The starting design was a 63-residue minibinder whose two helices lay against a NADAR family protein. Structures and outcomes here were computed, not measured, so every effect on binding is a prediction.

Target: MTTIYFYGHNVNISDKLKTYVLSQWFPCEFKENENTYCSAEQYMMAHKALLFAKDDNKKANTDIFNKIMKSDNQAVIKKLGRMVEGFDQDVWEKKRFDIVVNGNMLKFSQNMDLKQILLGTGSAILAEASPMDKIWGIGMNKQTAITGAKWKGLNLLGKALMEVRSKLT

Starting binder: ETEEERLLRRSREVFRKAREISRRRSRGEEDDSEETRREDDRLFAEYFRLMERHERLLRRARL

Predicted complex (target, then binder):
Amino acid sequence: MTTIYFYGHNVNISDKLKTYVLSQWFPCEFKENENTYCSAEQYMMAHKALLFAKDDNKKANTDIFNKIMKSDNQAVIKKLGRMVEGFDQDVWEKKRFDIVVNGNMLKFSQNMDLKQILLGTGSAILAEASPMDKIWGIGMNKQTAITGAKWKGLNLLGKALMEVRSKLT
Amino acid sequence: ETEEERLLRRSREVFRKAREISRRRSRGEEDDSEETRREDDRLFAEYFRLMERHERLLRRARL
């Protein structure tokens, strides 16, 4: 069983395999309906805003959605997603995985070079070696993980990417 | 021009270049030479570093 650790902030760790393309922040282009996205992060944050754009929060979250779609800065996009009004953690936890799977389906199905890199990971376990992210990553860097340390995060991004890889095979 | 404004301007420049590389790769127009690959990897590394710096700046500004 082989594990590939990826983390966009450290491109040199994955330079032979170009696995930095697996990052939610990787700059790319893909479409859903009338909207064009610049990253999987933008897709996730846009859909977060839409998810809560209802009732008393419809105008505020539609404005946040529009700001997200006008930005090409991933840090700004992430910050805008944190400003979504009427946020409900239980609803988000139920929806976020499928949203990220769908965004990455679009990203990797619409970009042949990216698709080839993802499929080239074969049957390896994909793990986001993000020390600071215990939800989408494993909560530790690659150097710690290769010692056999127990992961401190859920690795939802790795799981989402493996599901996308399976669907595109 | 503030430090934040300078960082934003540089980040937009680097993002534009990174996106052009991604588009060329997607169209199959990538030069496969080792030197071009290394230069592209350096640009993506700079891109991610600038994005991380922006995230830190935004967190400090909100605290």

On binder helix 1, F15 rested against target P27, C38 and D72, while R19 and R23 formed salt bridges with target E29. On helix 2, F44 and F48 covered a largely aromatic patch around target Y20, W25 and F26. Farther along, binder E55 paired with target K78, and binder L58 met the target helix at A75, V76 and K79.

Each step mutated the reference, meaning the best design so far, and was judged against it.

## Step 1

With R19T, R23F, R25M and R62A, recognition of the target was predicted to deteriorate sharply. No reliable pose emerged. The mutations removed both arginines paired with target E29, along with a hydrogen bond to target Y20, so lost polar anchoring was a plausible cause.

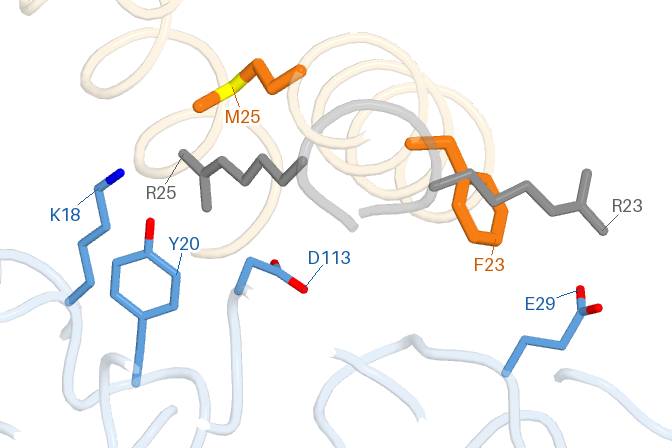
R25M and R23F, overlaid on the reference pose near target K18, Y20, E29 and D113, with old side chains gray, new ones orange and target residues blue. Here and below, any dashes link polar atoms that lie close in one sampled model; a bond that most other predictions lack is treated as absent in the text.

## Step 2

The computed verdict on S22T, D41E, A45D and F48M was strongly detrimental. Binder F48 had spanned target G8, V11, Y20, S23, W25 and F26, whereas methionine reached only W25. Binder E41 lost the hydrogen bond to target Y20 and approached the like-charged D15, and binder D45 lost touch with target V11. Threonine preserved the hydrogen bond at position 22, so the damage probably lay on helix 2.

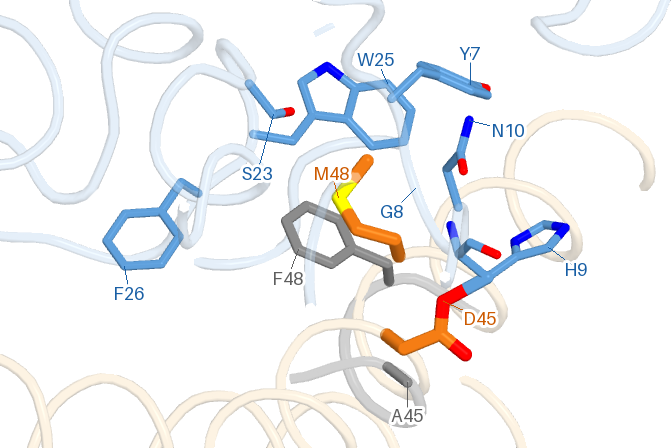
F48M and A45D beside target G8, H9, S23, W25 and F26.

## Step 3

The model suggested that S26H, F44V, M51W and H54R left affinity far lower. The binder could not be placed with confidence. Valine may have been too small to cover target Y20, F26 and P27, and tryptophan too bulky for the methionine's place by target W25.

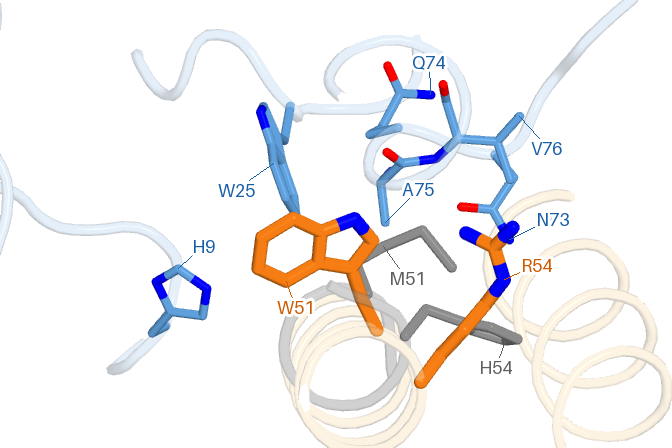
M51W and H54R, overlaid on the reference pose near target W25, N73, Q74 and A75.

## Step 4

R23K, A45Q, H54Y and L58F were expected to weaken binding. Binder K23 kept the salt bridge to target E29, Q45 added a hydrogen bond to the target V11 backbone, and Y54 reached target V76. However, binder F58 retained only target K79, losing A75 and V76, which may have outweighed the gains.

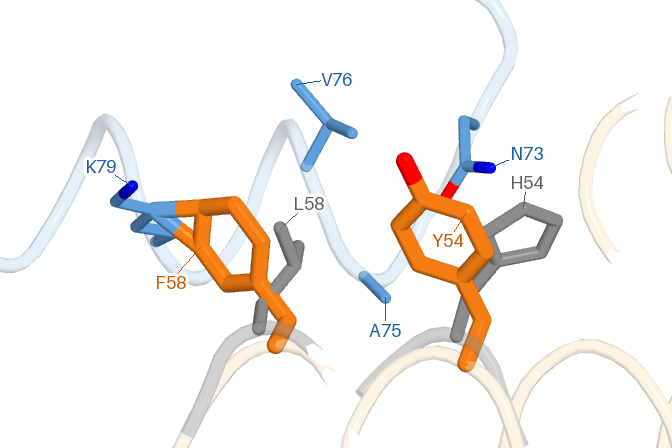
L58F and H54Y beside target N73, A75, V76 and K79.

## Step 5

Against this target, A18G and E52A made for a better predicted binder. Position 18 still only grazed target P27, and alanine at 52 touched target H9 as glutamate had. Elsewhere, binder H54 gained a hydrogen bond to target N73, while E55 lost packing against target K78. These small shifts did not clearly explain the gain. Both mutations entered the reference.

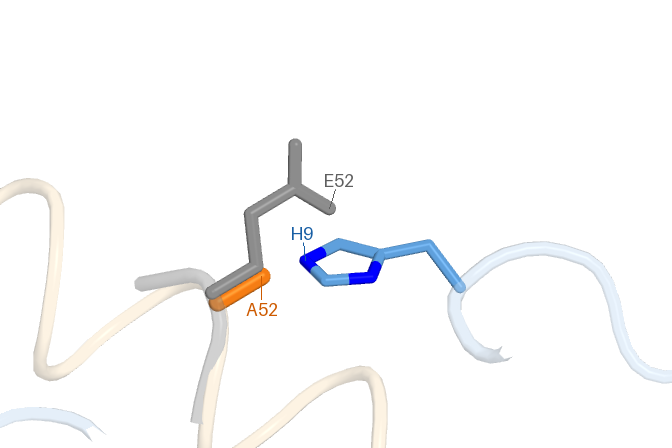
E52A beside target H9.

## Step 6

F15L, D32E, A45G and L58V sent predicted binding far below the reference. No dependable pose was found. Smaller side chains at 15 and 58 may have loosened the contacts around target P27 and V76, and glycine may have destabilized helix 2. Binder D32, in the loop, had made no lasting target contact.

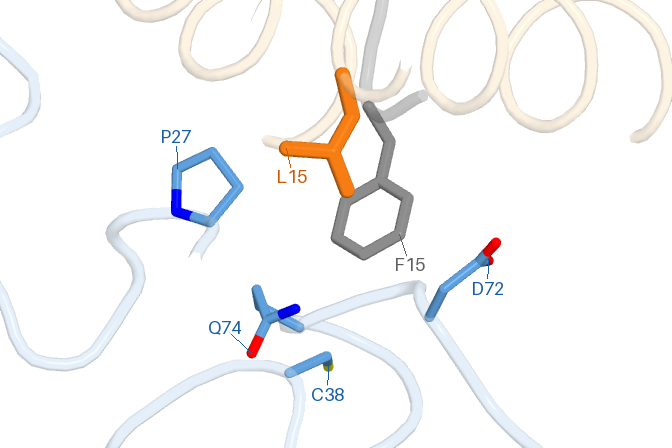
F15L, overlaid on the reference pose near target P27, C38, D72 and Q74.

## Step 7

When F15M and L58F were made, modeled recognition deteriorated greatly. Binder M15 kept target P27 and D72 but lost C38, while binder F58 kept target A75 and V76 but lost K79. The hydrogen bond from binder H54 also disappeared. As in step 4, phenylalanine covered only part of the leucine's site, suggesting that shape mattered more than bulk.

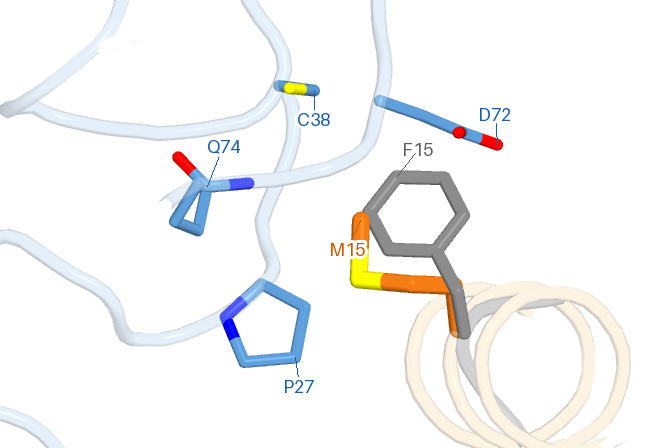
F15M beside target P27, C38, D72 and Q74.

## Step 8

For S22D and S26Q, the predicted verdict was severely detrimental. Binder S22 had donated a hydrogen bond to the target P27 backbone. A charged aspartate cannot do so, and it lay near target D113, a likely source of repulsion. Binder Q26 hydrogen-bonded to target N111, evidently without compensating.

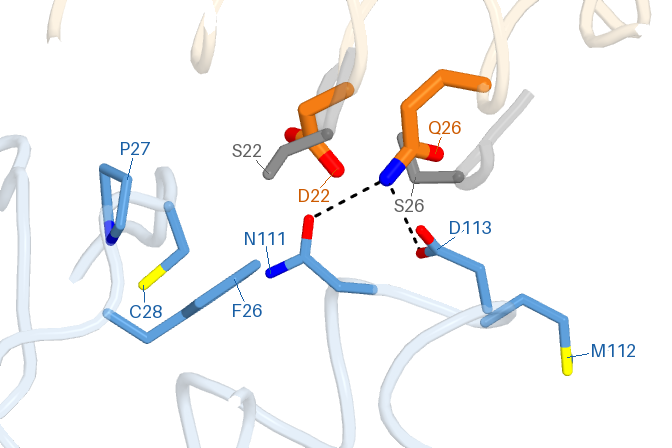
S22D and S26Q beside target P27, N111 and D113.

## Step 9

According to the model, R23N, R25D, A45Y and L63N left affinity much lower. The pose was uncertain. Asparagine could not sustain the salt bridge to target E29, and binder D25 put negative charge where arginine had touched target D113. Tyrosine may also have crowded target V11.

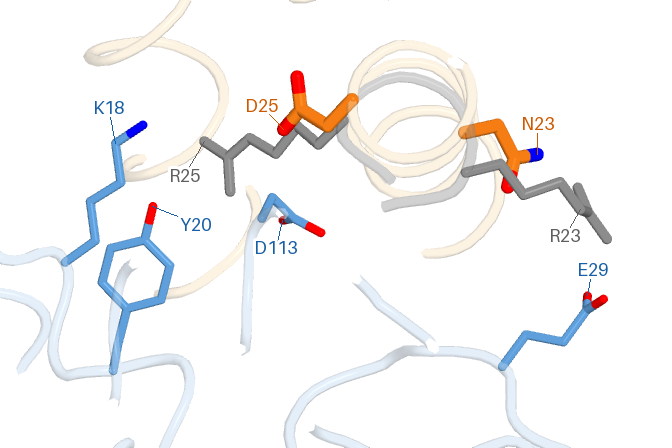
R25D and R23N, overlaid on the reference pose near target K18, Y20, E29 and D113.

## Step 10

The expectation for S11T, F44Y, Y47V and H54T was stronger binding. Binder T11 made a new contact with target N73, and binder T54 kept the hydrogen bond to that residue while also touching target A75. Binder Y44 preserved the ring's contacts with target Y20, F26 and P27. Binder R12 and F15 gained target D72 and Q74, respectively.

Valine at 47 gave up both a hydrogen bond to the target W25 backbone and contact with P27, so these were dispensable in this combination. A closer fit around target N73 may have explained the gain, although no mutation was tested alone. All four were carried forward.

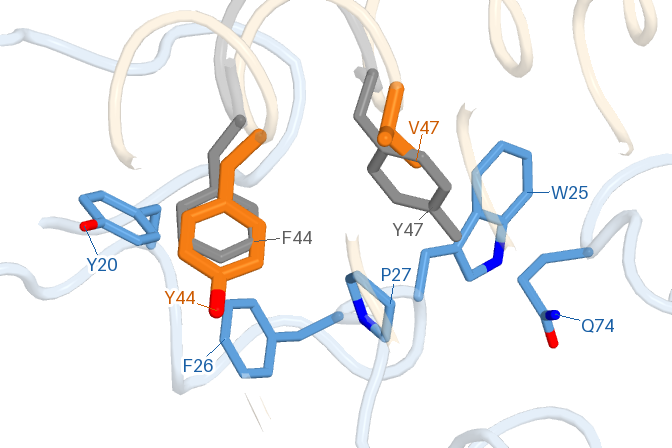
F44Y and Y47V beside target Y20, W25, F26, P27 and Q74.

## Step 11

R16Y, S26H, M51T and E55L made for a far worse binder in the prediction. No convincing complex formed. Binder M51 and E55 had both lain against target W25. Threonine probably lacked the methionine's reach, and leucine could not replace the salt bridge to target K78. The hydrogen bond from binder S26 to target N111 was also at risk.

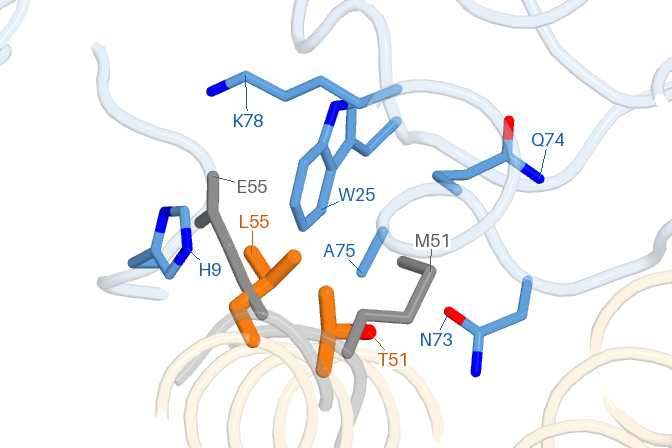
M51T and E55L, overlaid on the reference pose near target W25, Q74 and K78.

## Step 12

With R12K and D41L on the binder, computed binding fell steeply. Binder D41 had formed a salt bridge with target K18 and a hydrogen bond with Y20. Leucine could make neither, and instead touched target V11, I13 and Y20. The binder shifted, K12 moved from target D72 to N73, and binder S26 and T54 lost their hydrogen bonds. The aspartate thus seemed to help hold the binder in register.

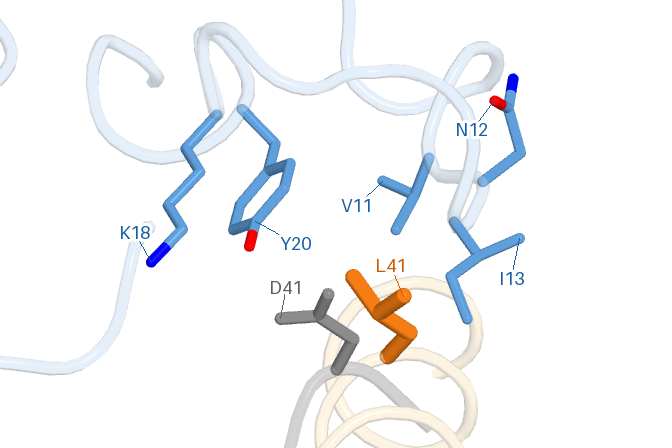
D41L beside target V11, I13, K18 and Y20.

## Step 13

Once L8V, S22R, D41V and A52L were introduced, predicted recognition deteriorated badly. Binder R22 traded the hydrogen bond to the target P27 backbone for one to N111 and a salt bridge with D113. Binder V41 lost target K18 and Y20, and binder L52 left target H9 for M132. The new contacts, including those of binder V8 with target N73 and V76, apparently could not replace the old anchors.

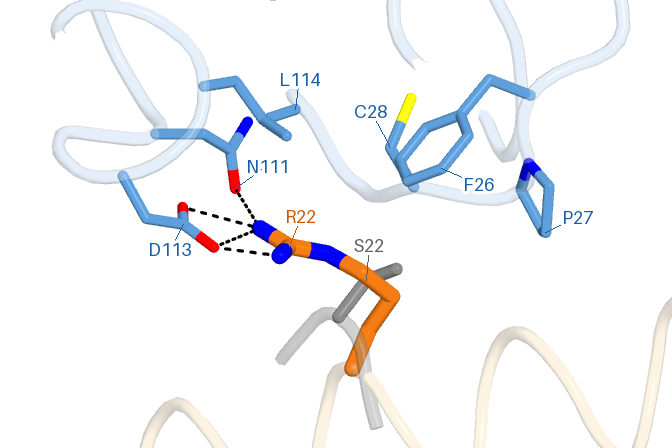
S22R beside target F26, P27, N111, D113 and L114.

## Step 14

The R12Y, F15W, E55H and R62D variant was judged highly detrimental to modeled binding. It had no trustworthy pose. Tryptophan may have overfilled the site by target P27 and C38, and histidine lacked the negative charge to pair with target K78. Any benefit from reversing the charge near target R82 went unseen.

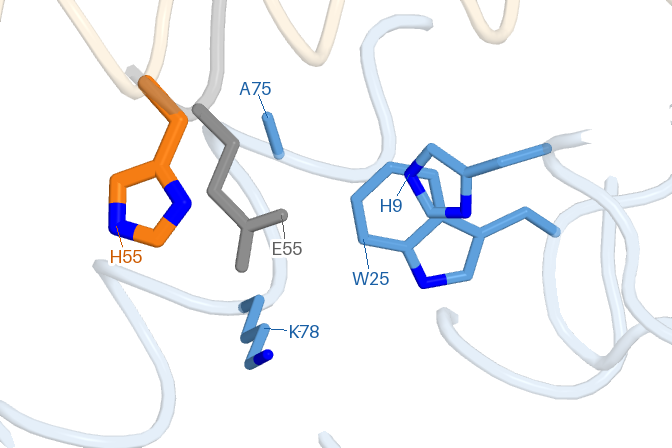
E55H, overlaid on the reference pose near target W25 and K78.

## Step 15

The model indicated that L8M, F15I, Y44L and A45V left affinity far below its previous level. Binder I15 lost target P27, C38 and Q74, while binder L44 lost target Y20 and only brushed F26 and P27. Binder R19 also lost its salt bridge. Binder V45 gained target V11 and I13, but removing both rings beside target P27 probably cost more.

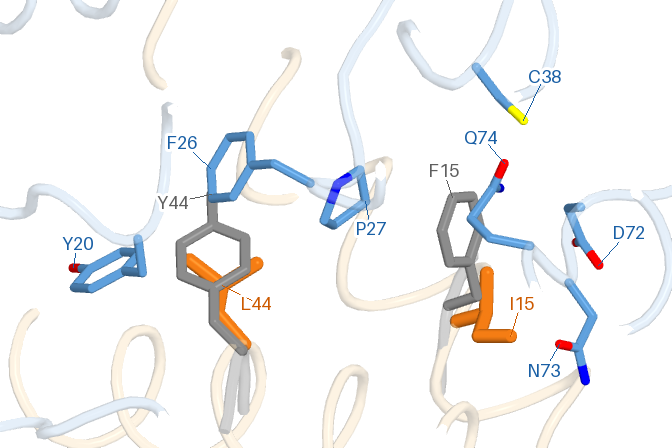
F15I and Y44L beside target Y20, F26, P27, C38 and D72.

## Step 16

R16F, Y44W, A52M and L58I were predicted to weaken binding greatly. The binder's placement was unresolved. Tryptophan may have been too large for the site at target Y20 and F26, and methionine may have crowded target H9, but the cause could not be assigned.

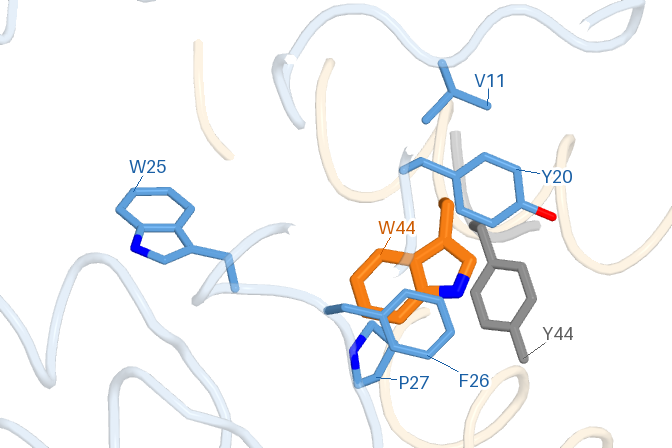
Y44W, overlaid on the reference pose near target Y20, W25, F26 and P27.

## Step 17

R12K and L58M gave a poorer predicted binder. Lysine still touched target D72, and methionine still met target A75, V76 and K79, so the contacts did not explain the decline. Because R12K also appeared in step 12, the larger loss there pointed toward D41L.

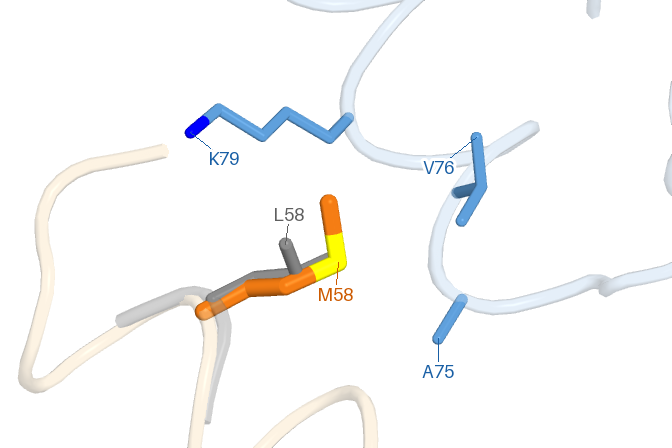
L58M beside target A75, V76 and K79.

## Step 18

S22Y, R23Y, T54S and E55Y took expected binding far down from the reference. The binder adopted a different pose, with Y22 near target Y7 and P131, Y23 at target Q143, and Y55 among target K18, Y20 and F26. Binder S54 made no stable contact. Losing the polar links to target P27, E29, N73 and K78 probably released the original arrangement.

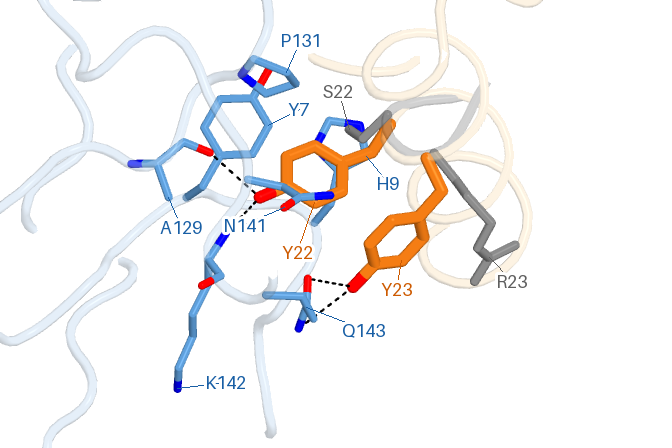
S22Y and R23Y near target Y7, P131, N141 and Q143, with the old binder overlaid on the new pose.

## Step 19

With A45M and M51I, recognition was computed to deteriorate steeply. No pose was well supported. Binder A45 had made no persistent contact in the reference, whereas M51 had touched target W25 and Q74. Branched isoleucine may have fitted there poorly, or the longer side chain at 45 may have obstructed docking.

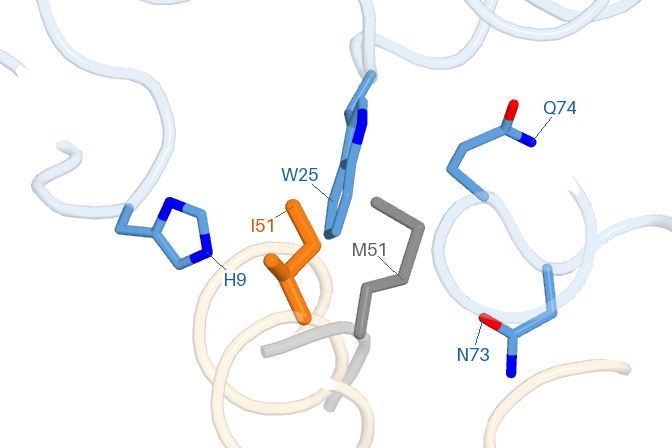
M51I, overlaid on the reference pose near target W25, N73 and Q74.

## The resulting design

The best design came from step 10 and carried S11T, A18G, F44Y, Y47V, E52A and H54T. It was predicted to bind far better than the start, with a confidently modeled interface.

Final binder: ETEEERLLRRTREVFRKGREISRRRSRGEEDDSEETRREDDRLYAEVFRLMARTERLLRRARL

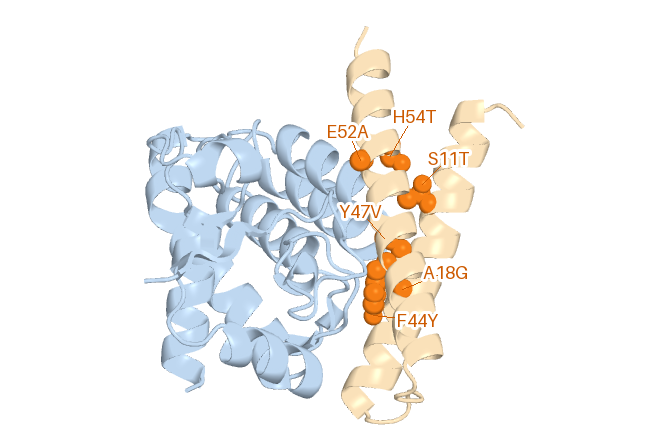
The final complex, with the target pale blue, the binder pale orange and side chains that differ from the start as orange spheres.

Because mutations came in groups, the preferences at single positions remained inferences. The predictions favored a core of single aromatic rings: binder F15 by target P27 and C38, Y44 over target Y20 and F26, and F48 by target W25 and F26. Unbranched binder M51 beside target W25, and L58 against target A75, V76 and K79, extended this nonpolar surface.

Around that core, they favored complementary charges, with binder R19 and R23 facing target E29, D41 facing target K18, and E55 facing target K78. Small hydroxyl side chains suited binder positions 22 and 26, by target P27 and N111, and positions 11 and 54, by target N73. Alanine sufficed at 45 and 52.

The predictions disfavored variants that shrank or enlarged the core rings, placed acids near target D113, or exchanged polar anchors for hydrophobic bulk.